# Shaping a nanobody against 3-hydroxymyristoyl-(acyl carrier protein) dehydratase

Target sequence: MHIKDTLPHRYPFLMIDKVTNVKQGESVTGYKLITNNEWFINDSQKHMPHMLIVEALAQLSAFVHISDSDGLGFLSSLDGVTFHEKAYPGDKLNLHYELTRNRRGFVLGKGTATVNNQPIVTIEKLLIYQTE

Starting nanobody, numbered sequentially along the chain: EVQLVESGGGLVKPGGSLRLSCAASGFTFSNGIAAWFRQAPGKEREFVSAILYLGVTYYADSVKGRFTISRDNAKNSLYLQMNSLRAEDTAVYYCAASPYFLGAGPTTYWGQGTLVTVSS

Modelled complex:
């Protein structure tokens, strides 16, 4: 799966390295490999910021959407966001998004980011609105 | 067409302040991810500050506590308030922005840069 065929994001804002499994209209799995050379890693920031992991999960959701619309998608709301453990350089950040509802431009799902099966970030409700 | 235009650069003495602006057309800062990067002579472009969808801000260590990123939705502009400037802050400063994550939107966009010189 070529991420750049689906997502408009590029350096420095693209947060997904690979999409590994797509169940269209249901779920998608991918990952990011966190390196020491990331722009967000420095002497006082030794882990990937949790809000950038939230961003990665939102980007991943684009691969599960089935829409008749050509409109832009906006992150409309986040609910039930929990920051668990931290993800560090050297980690493979596993990303999973599951669609729960897709109706009239509102796309609702949930997201999970893990490292070695340890939760890093979970999102109970990730709502995207796609304009017409 | 997306266009990003930086302004506010100039010559300033150490300890001084400058406010950089980035005006956008074809892109709405309040709905996307935006950032400032800088490139000093002979060095690679480096991250300075970012502002995310929900207004969450992030700063490089070297500028934390001295620089403040913000946006003005009415003017569709991104700002970088730079205080307590040092010679090491001398660089061309670039505004960067990325589209939303759905649609046939554009890729990452960069401005042409504005020069900040911190010198006695």
């Amino acid at each position: 799966m070529h991420i750049k065929d689906t997502l408009p994001h590029r350096y420095p804002f693209l947060m997904i390295d690979k999409v590994t499994n797509v169940k269209q209209g249901e779920s998608v799995t991918g990952y990011k490999l966190i390196t020491n050379n990331e722009w967000f890693i420095n002497d006082s920031q030794k882990h990937m910021p949790h809000m950038l992991i939230v961003e990665a999960l939102a980007q991943l959701s684009a691969f599960v959407h089935i829409s008749d619309s050509d409109g832009l998608g906006f992150l409309s709301s986040l609910d039930g966001v929990t920051f668990h453990e931290k993800a560090y350089p050297g980690d493979k950040l596993n990303l999973h998004y599951e669609l729960t509802r897709n109706r009239r431009g509102f796309v609702l799902g949930k997201g999970t980011a893990t490292v070695n099966n340890q939760p890093i970030v979970t999102i109970e409700k990730l709502l995207i609105y796609q304009t017409e | 067409e997306v266009q990003l235009v930086e302004s506010g650069g100039g010559l300033v003495k150490p300890g001084g302040s400058l406010r950089l602006s980035c005006a956008a057309s074809g892109f709405t800062f309040s709905n996307g991810i935006a950032a400032w990067f800088r490139q000093a002579p002979g060095k690679e472009r480096e991250f300075v500050s970012a502002i995310l969808y929900l207004g969450v801000t992030y700063y490089a260590d070297s500028v934390k506590g001295r620089f403040t990123i913000s946006r003005d939705n009415a003017k569709n502009s991104l700002y970088l308030q730079m205080n307590s400037l040092r010679a090491e802050d001398t660089a061309v400063y670039y505004c960067a922005a990325s589209p939303y994550f759905l649609g046939a939107g554009p890729t990452t966009y960069w401005g042409q840069g504005t020069l900040v010189t911190v010198s006695s």

All structures and binding effects described here are computed predictions, and none has been measured.

## CDR3 and the target's His9–Phe13 loop

Q: The binder's Ser98 rests against target Phe13, and its Thr107 grazes target Arg10. Does a design with Ser98→Glu and Thr107→Ala at least match its parent, the best design so far?

A: Yes, it is predicted to surpass it, and it becomes the parent. Glu98 keeps the Phe13 contact and hydrogen-bonds to target His9, despite the like charge of target Glu55 nearby. Ala107 meets target Pro8 and His9. Either change could explain the gain.

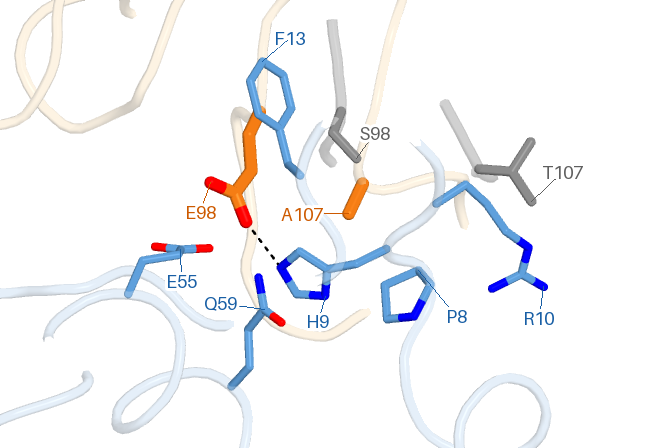
Ser98→Glu and Thr107→Ala near target Pro8, His9 and Phe13, with old side chains gray, new ones orange and target residues blue. In every panel, a dashed line is a polar contact in that particular model; the text goes by what most predictions agree on, which may be fewer bonds.

Q: Glu98 bonds to target His9, and Thr108 touches target Phe13. With Glu98→Arg and Thr108→Leu, does the binder hold on as well?

A: No, its predicted hold is far weaker, and no reliable bound structure emerges. The larger side chains may crowd this loop.

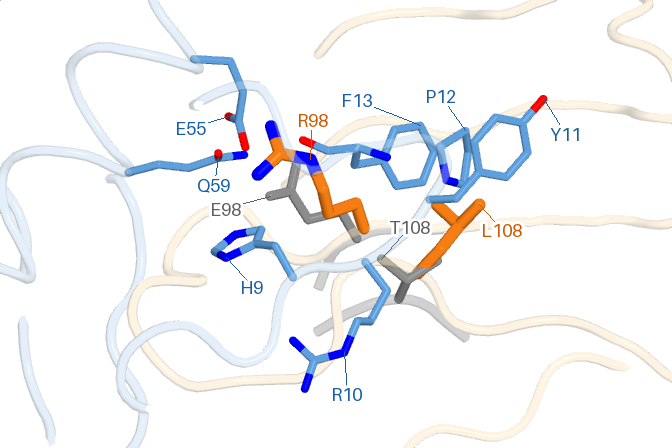
Glu98→Arg and Thr108→Leu laid onto the parent's pose, near target His9 and Phe13.

Q: Tyr100 lies against target Leu72 and Phe74, and Glu98 against target His9 and Phe13. Would Glu98→Ser with Tyr100→Phe be an upgrade?

A: No, the prediction is more of a wash, so the parent stays. Ser98 keeps only target Phe13, while Phe100 reaches target Ala58 and Ile128. Phe100 also takes over binder Phe101's backbone bond to target Gly73, suggesting an even trade.

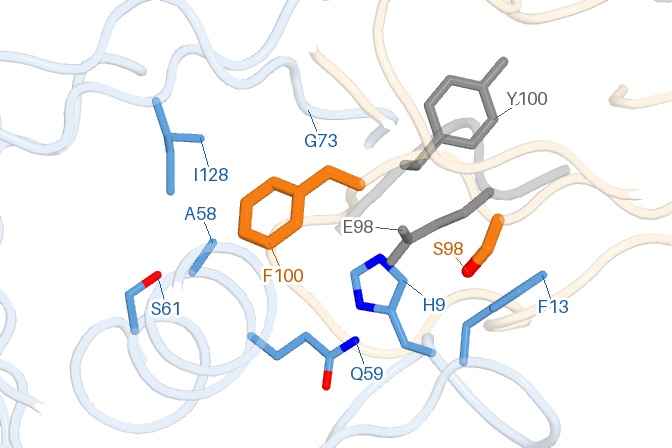
Tyr100→Phe and Glu98→Ser with target Phe13, Ala58, Gly73 and Ile128.

Q: Ala97 only brushes target Phe13, while Tyr100 contacts target Leu72 and Phe74. Do Ala97→Trp and Tyr100→Val alter the binder's hold?

A: Yes, it is predicted to loosen. Trp97 finds target Phe74, and Val100 makes backbone bonds to target His9 and Gly73. However, binder Ala96 loses target Phe13 and binder Phe101 loses target Leu75, which may outweigh those gains.

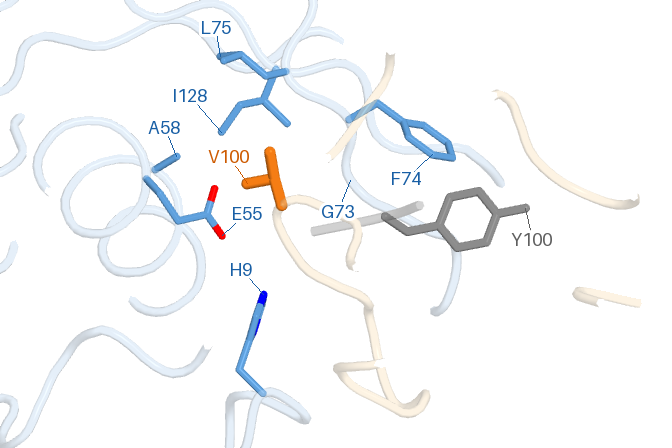
Tyr100→Val near target His9, Gly73 and Phe74, with the parent laid onto the new pose.

## CDR2 and the flanks of CDR3

Q: Tyr53 touches target Met51 and Leu75 and hydrogen-bonds to target Glu55, while Glu98 bonds to target His9. What do Tyr53→Phe and Glu98→Ser do to binding?

A: Nothing notable; predicted binding holds steady and the parent stays. In a shifted pose, Phe53 meets target Leu75 and Leu78, and Ser98 retains target Phe13. Nonpolar packing may offset the lost hydrogen bonds.

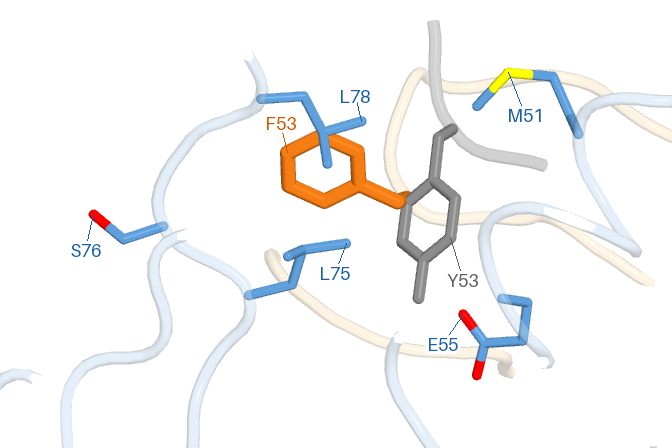
Tyr53→Phe among target Met51, Glu55, Leu75 and Leu78.

Q: Ala96 sits against target Phe13, which Ala97 just skims. Is binding diminished by Ala96→Phe and Ala97→Val?

A: Yes, predicted binding drops. Phe96 still touches that ring, but Val97 has no lasting contact. The binder shifts and loses hydrogen bonds to target Asn42 and Asp43, perhaps to accommodate the added bulk.

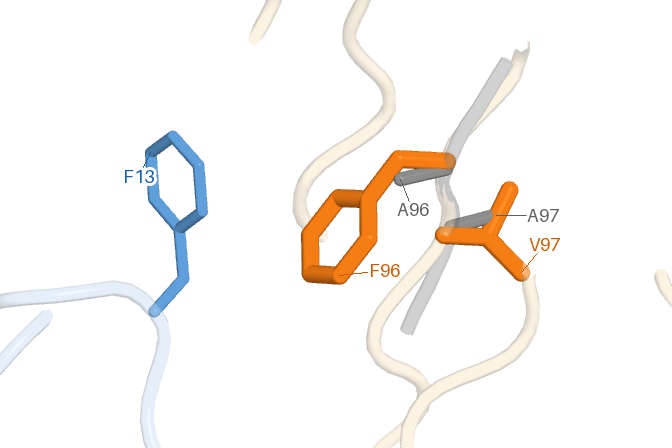
Ala96→Phe and Ala97→Val beside target Phe13, with the parent laid onto the new pose.

Q: Tyr53 and Leu54 touch target Met51, Tyr58 meets target Gln45 and Pro49, and Thr108 meets target Phe13. Does a design with Tyr53→Asn, Leu54→Ser, Tyr58→Gln and Thr108→Glu clear the parent's bar?

A: No, it is predicted to fall far short, with no dependable pose. These polar replacements probably remove too much nonpolar surface.

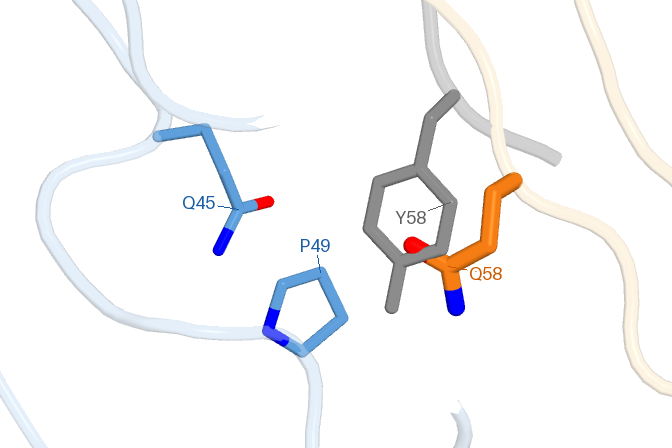
Tyr58→Gln beside target Gln45 and Pro49.

Q: Tyr58 rests on target Gln45 and Pro49, and Tyr100 on target Leu72 and Phe74. Does the binder hold as well with Tyr58→Lys and Tyr100→Val?

A: No, its modelled hold is much poorer, and it cannot be placed with confidence. An earlier Val100 design still docked, so suspicion falls on swapping the ring at 58 for a charge, though that change is not isolated.

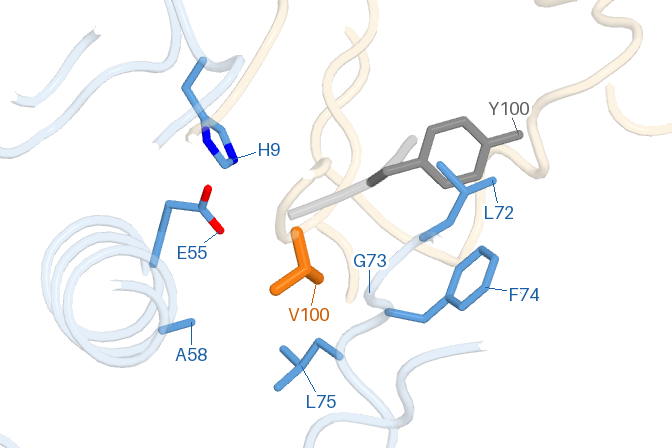
Tyr100→Val laid onto the parent's pose, near target Leu72 and Phe74.

Q: Val56 grazes target Met51, Tyr58 contacts target Gln45 and Pro49, and Ala97 skims target Phe13, where Thr108 rests. Would Val56→Phe, Tyr58→Met, Ala97→Phe and Thr108→Tyr be an upgrade?

A: No, a predicted downgrade. Phe56 covers target Met51, Leu52 and Glu55, Met58 reaches target Phe13 and Trp39, and Tyr108 adds target Tyr11. Phe97 finds no steady partner. The pose moves, and lost framework contacts with target Pro12 and Trp39 may explain the decline.

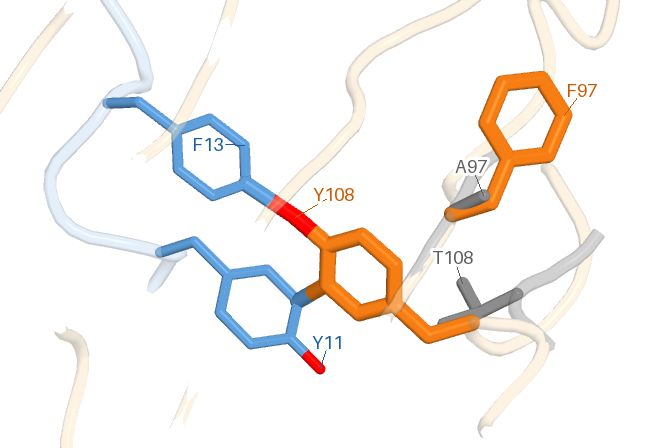
Thr108→Tyr and Ala97→Phe near target Tyr11 and Phe13, with the parent laid onto the new pose.

Q: Binder Leu52 touches the target's own Leu52, while Tyr53 contacts target Met51, Glu55 and Leu75. Does the binder hold any differently with Leu52→Phe and Tyr53→Phe?

A: Yes, it is predicted to hold better, and both changes carry forward. Phe52 adds target Met51, and Phe53 lies along the target strand from Leu75 to Leu78. Both rings seem suited to this largely nonpolar patch. Phe53 brought no gain alongside Ser98, hinting that Phe52 or the pairing matters.

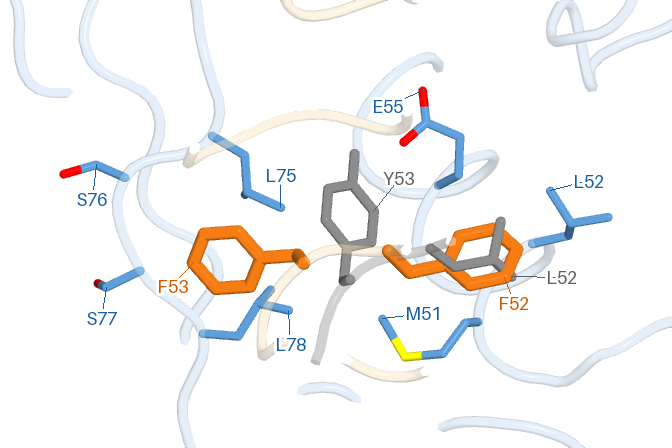
Leu52→Phe and Tyr53→Phe with target Met51, Leu52 and Leu75 through Leu78.

## The binder's loops and the strand around target Gly73

Q: Leu54 now has no stable contact, while Tyr100 touches target Leu72 and Phe74 and bonds through its backbone to target His9. What do Leu54→Asp and Tyr100→Met do to binding?

A: They greatly weaken predicted binding. Asp54 meets target Met51, Met100 merely grazes target Glu55, and the shifted binder's Phe53 loses target Ser76 and Ser77. A charge against methionine and lost packing at 100 could both hurt.

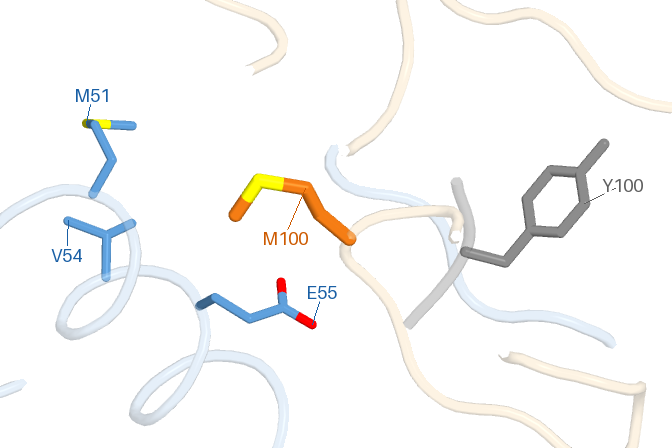
Tyr100→Met near target Met51, Val54 and Glu55, with the parent laid onto the new pose.

Q: Ile33 contacts target Phe13 and Glu55, and Phe101 nestles among target His9, Glu55, Ala58, Gln59 and Gly73 through Leu75. Is binding diminished by Ile33→Thr and Phe101→Leu?

A: Yes, computed binding is diminished. Thr33 keeps only target Phe13. Leu101 touches target Ala58, Leu75 and Ile128 and preserves the backbone bond to target Gly73. The smaller side chains probably fill the space less completely.

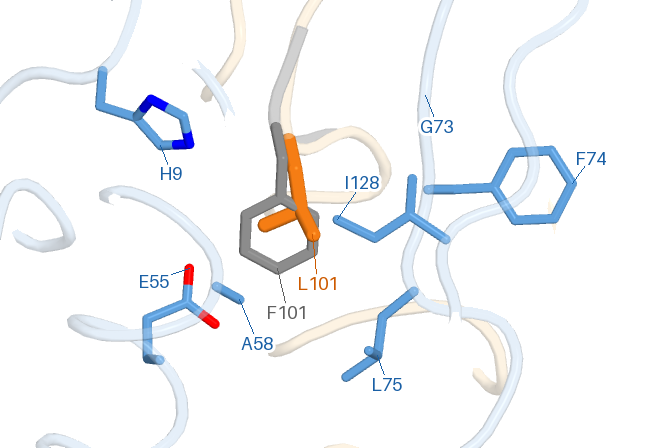
Phe101→Leu among target Ala58, Gly73, Leu75 and Ile128.

Q: Phe101 occupies that same pocket, and Thr108 bonds to the backbone of target Arg10. Does a design with Phe101→Ser and Thr108→Val measure up to the parent?

A: No, its predicted binding falls far below. Ser101 only brushes the target, and Val108 touches target Arg10 and Phe13 but lacks the bonding hydroxyl. The pose shifts and binder Tyr100 moves toward target Ala58, apparently without making up the loss.

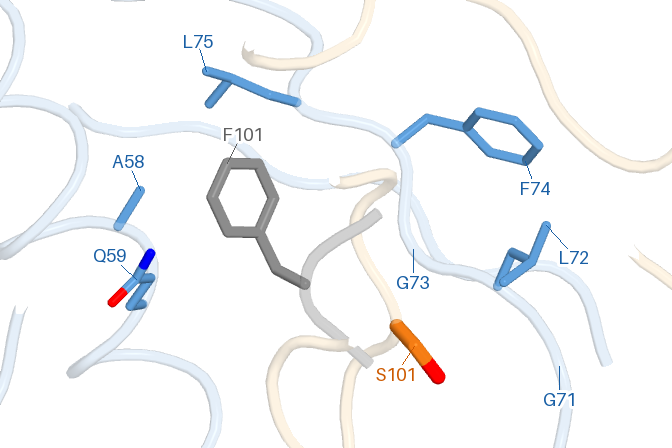
Phe101→Ser near target Ala58, Gln59 and Gly71 through Leu75.

Q: Asn31 lightly touches target Leu75, and Tyr100 lies on target Leu72 and Phe74. With Asn31→Arg and Tyr100→Leu, is the hold as good as before?

A: No, it is expected to be far weaker. Arg31 meets target Phe74, while Leu100 reaches target Ala58, Gln59 and Ile128 and bonds to the target's Gly73 backbone. The cost may lie in CDR2, which loses contacts with target Met51, Ser76 and Ser77 as the binder shifts.

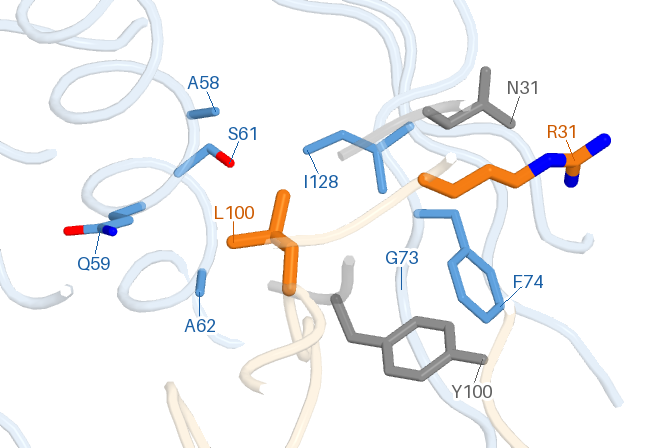
Tyr100→Leu and Asn31→Arg with target Ala58, Gln59, Phe74 and Ile128.

Q: Phe53 lines target Leu75 through Leu78, and Glu98 touches target His9 and Phe13. Pro99 skims target Gly73 and Phe74, and Tyr100 contacts target Leu72 and Phe74. Would Phe53→Ser, Glu98→Ser, Pro99→Arg and Tyr100→Leu be an upgrade?

A: Yes, a large predicted upgrade, and this becomes the parent. In a shifted pose, Ser53 hydrogen-bonds to target Glu55, and Ser98 removes a like charge near it. Arg99 rests on target Leu72, while Leu100 fits against target Gln59 and Ala62 and pairs backbones with target Gly73. Removing proline may let the loop settle differently. Leu100 also appeared in a much poorer design, so context seems important.

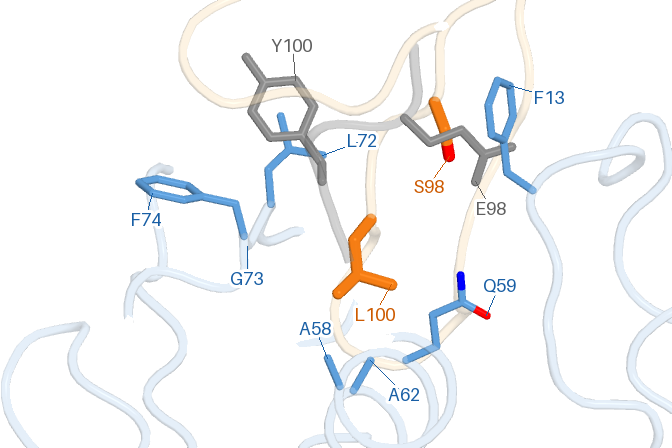
Tyr100→Leu and Glu98→Ser with target Phe13, Gln59, Ala62 and Gly73.

Q: Arg99 touches target Leu72, and Leu100 touches target Gln59, Ala62 and Gly73. Do the reversals Arg99→Pro and Leu100→Tyr alter the hold?

A: Yes, the predicted hold drops sharply. Pro99 makes no steady contact, and binder Leu102 loses target Leu72, although Tyr100 bonds to target Glu55 and Gly73. Arg99 and Leu100 appear to matter as a pair, with their separate shares unknown.

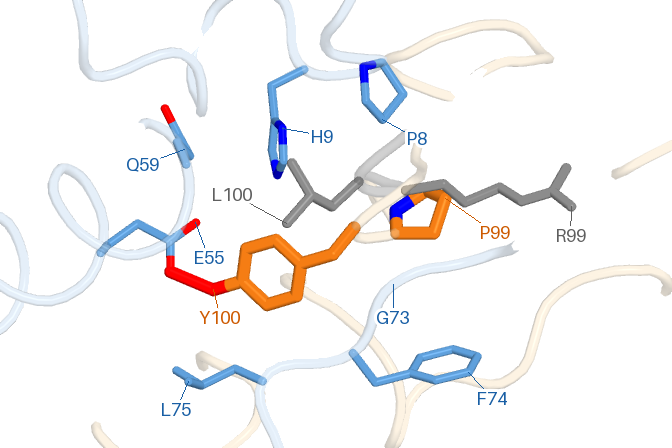
Leu100→Tyr and Arg99→Pro near target Glu55, Gln59, Gly73 and Phe74.

## The whole interface

The best design carries Leu52→Phe, Tyr53→Ser, Pro99→Arg, Tyr100→Leu and Thr107→Ala, with serine restored at 98. It is predicted to bind far better than the start, in a confidently modelled pose.

Final sequence: EVQLVESGGGLVKPGGSLRLSCAASGFTFSNGIAAWFRQAPGKEREFVSAIFSLGVTYYADSVKGRFTISRDNAKNSLYLQMNSLRAEDTAVYYCAASRLFLGAGPATYWGQGTLVTVSS

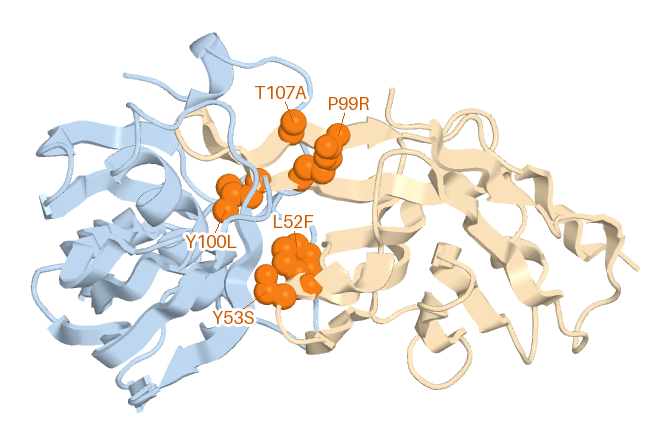
The final complex, with the target pale blue, the binder pale orange and side chains that differ from the start as orange spheres.

The predictions favor compact binder residues around target Phe13: Ile33, Ala35, Ala96, Ser98 and Thr108, which also hydrogen-bonds to that loop's backbone. They favor aromatic rings at binder positions 47, 52 and 58 against target Trp39, with binder Asp61 and Lys64 bonding to target Ser44.

In CDR3, they favor Arg99 with Leu100, alongside Phe101 and Leu102, covering target Ala62, Leu72 and Gly73 with packing and backbone bonds. Binder position 53 depends on the pose, offering either a ring to the target's strand or a hydroxyl to target Glu55.

Although every change came with others, the predictions argue against bulk at binder positions 96 and 97, charge at 54 or 58, shrinking Phe101 and replacing Thr108.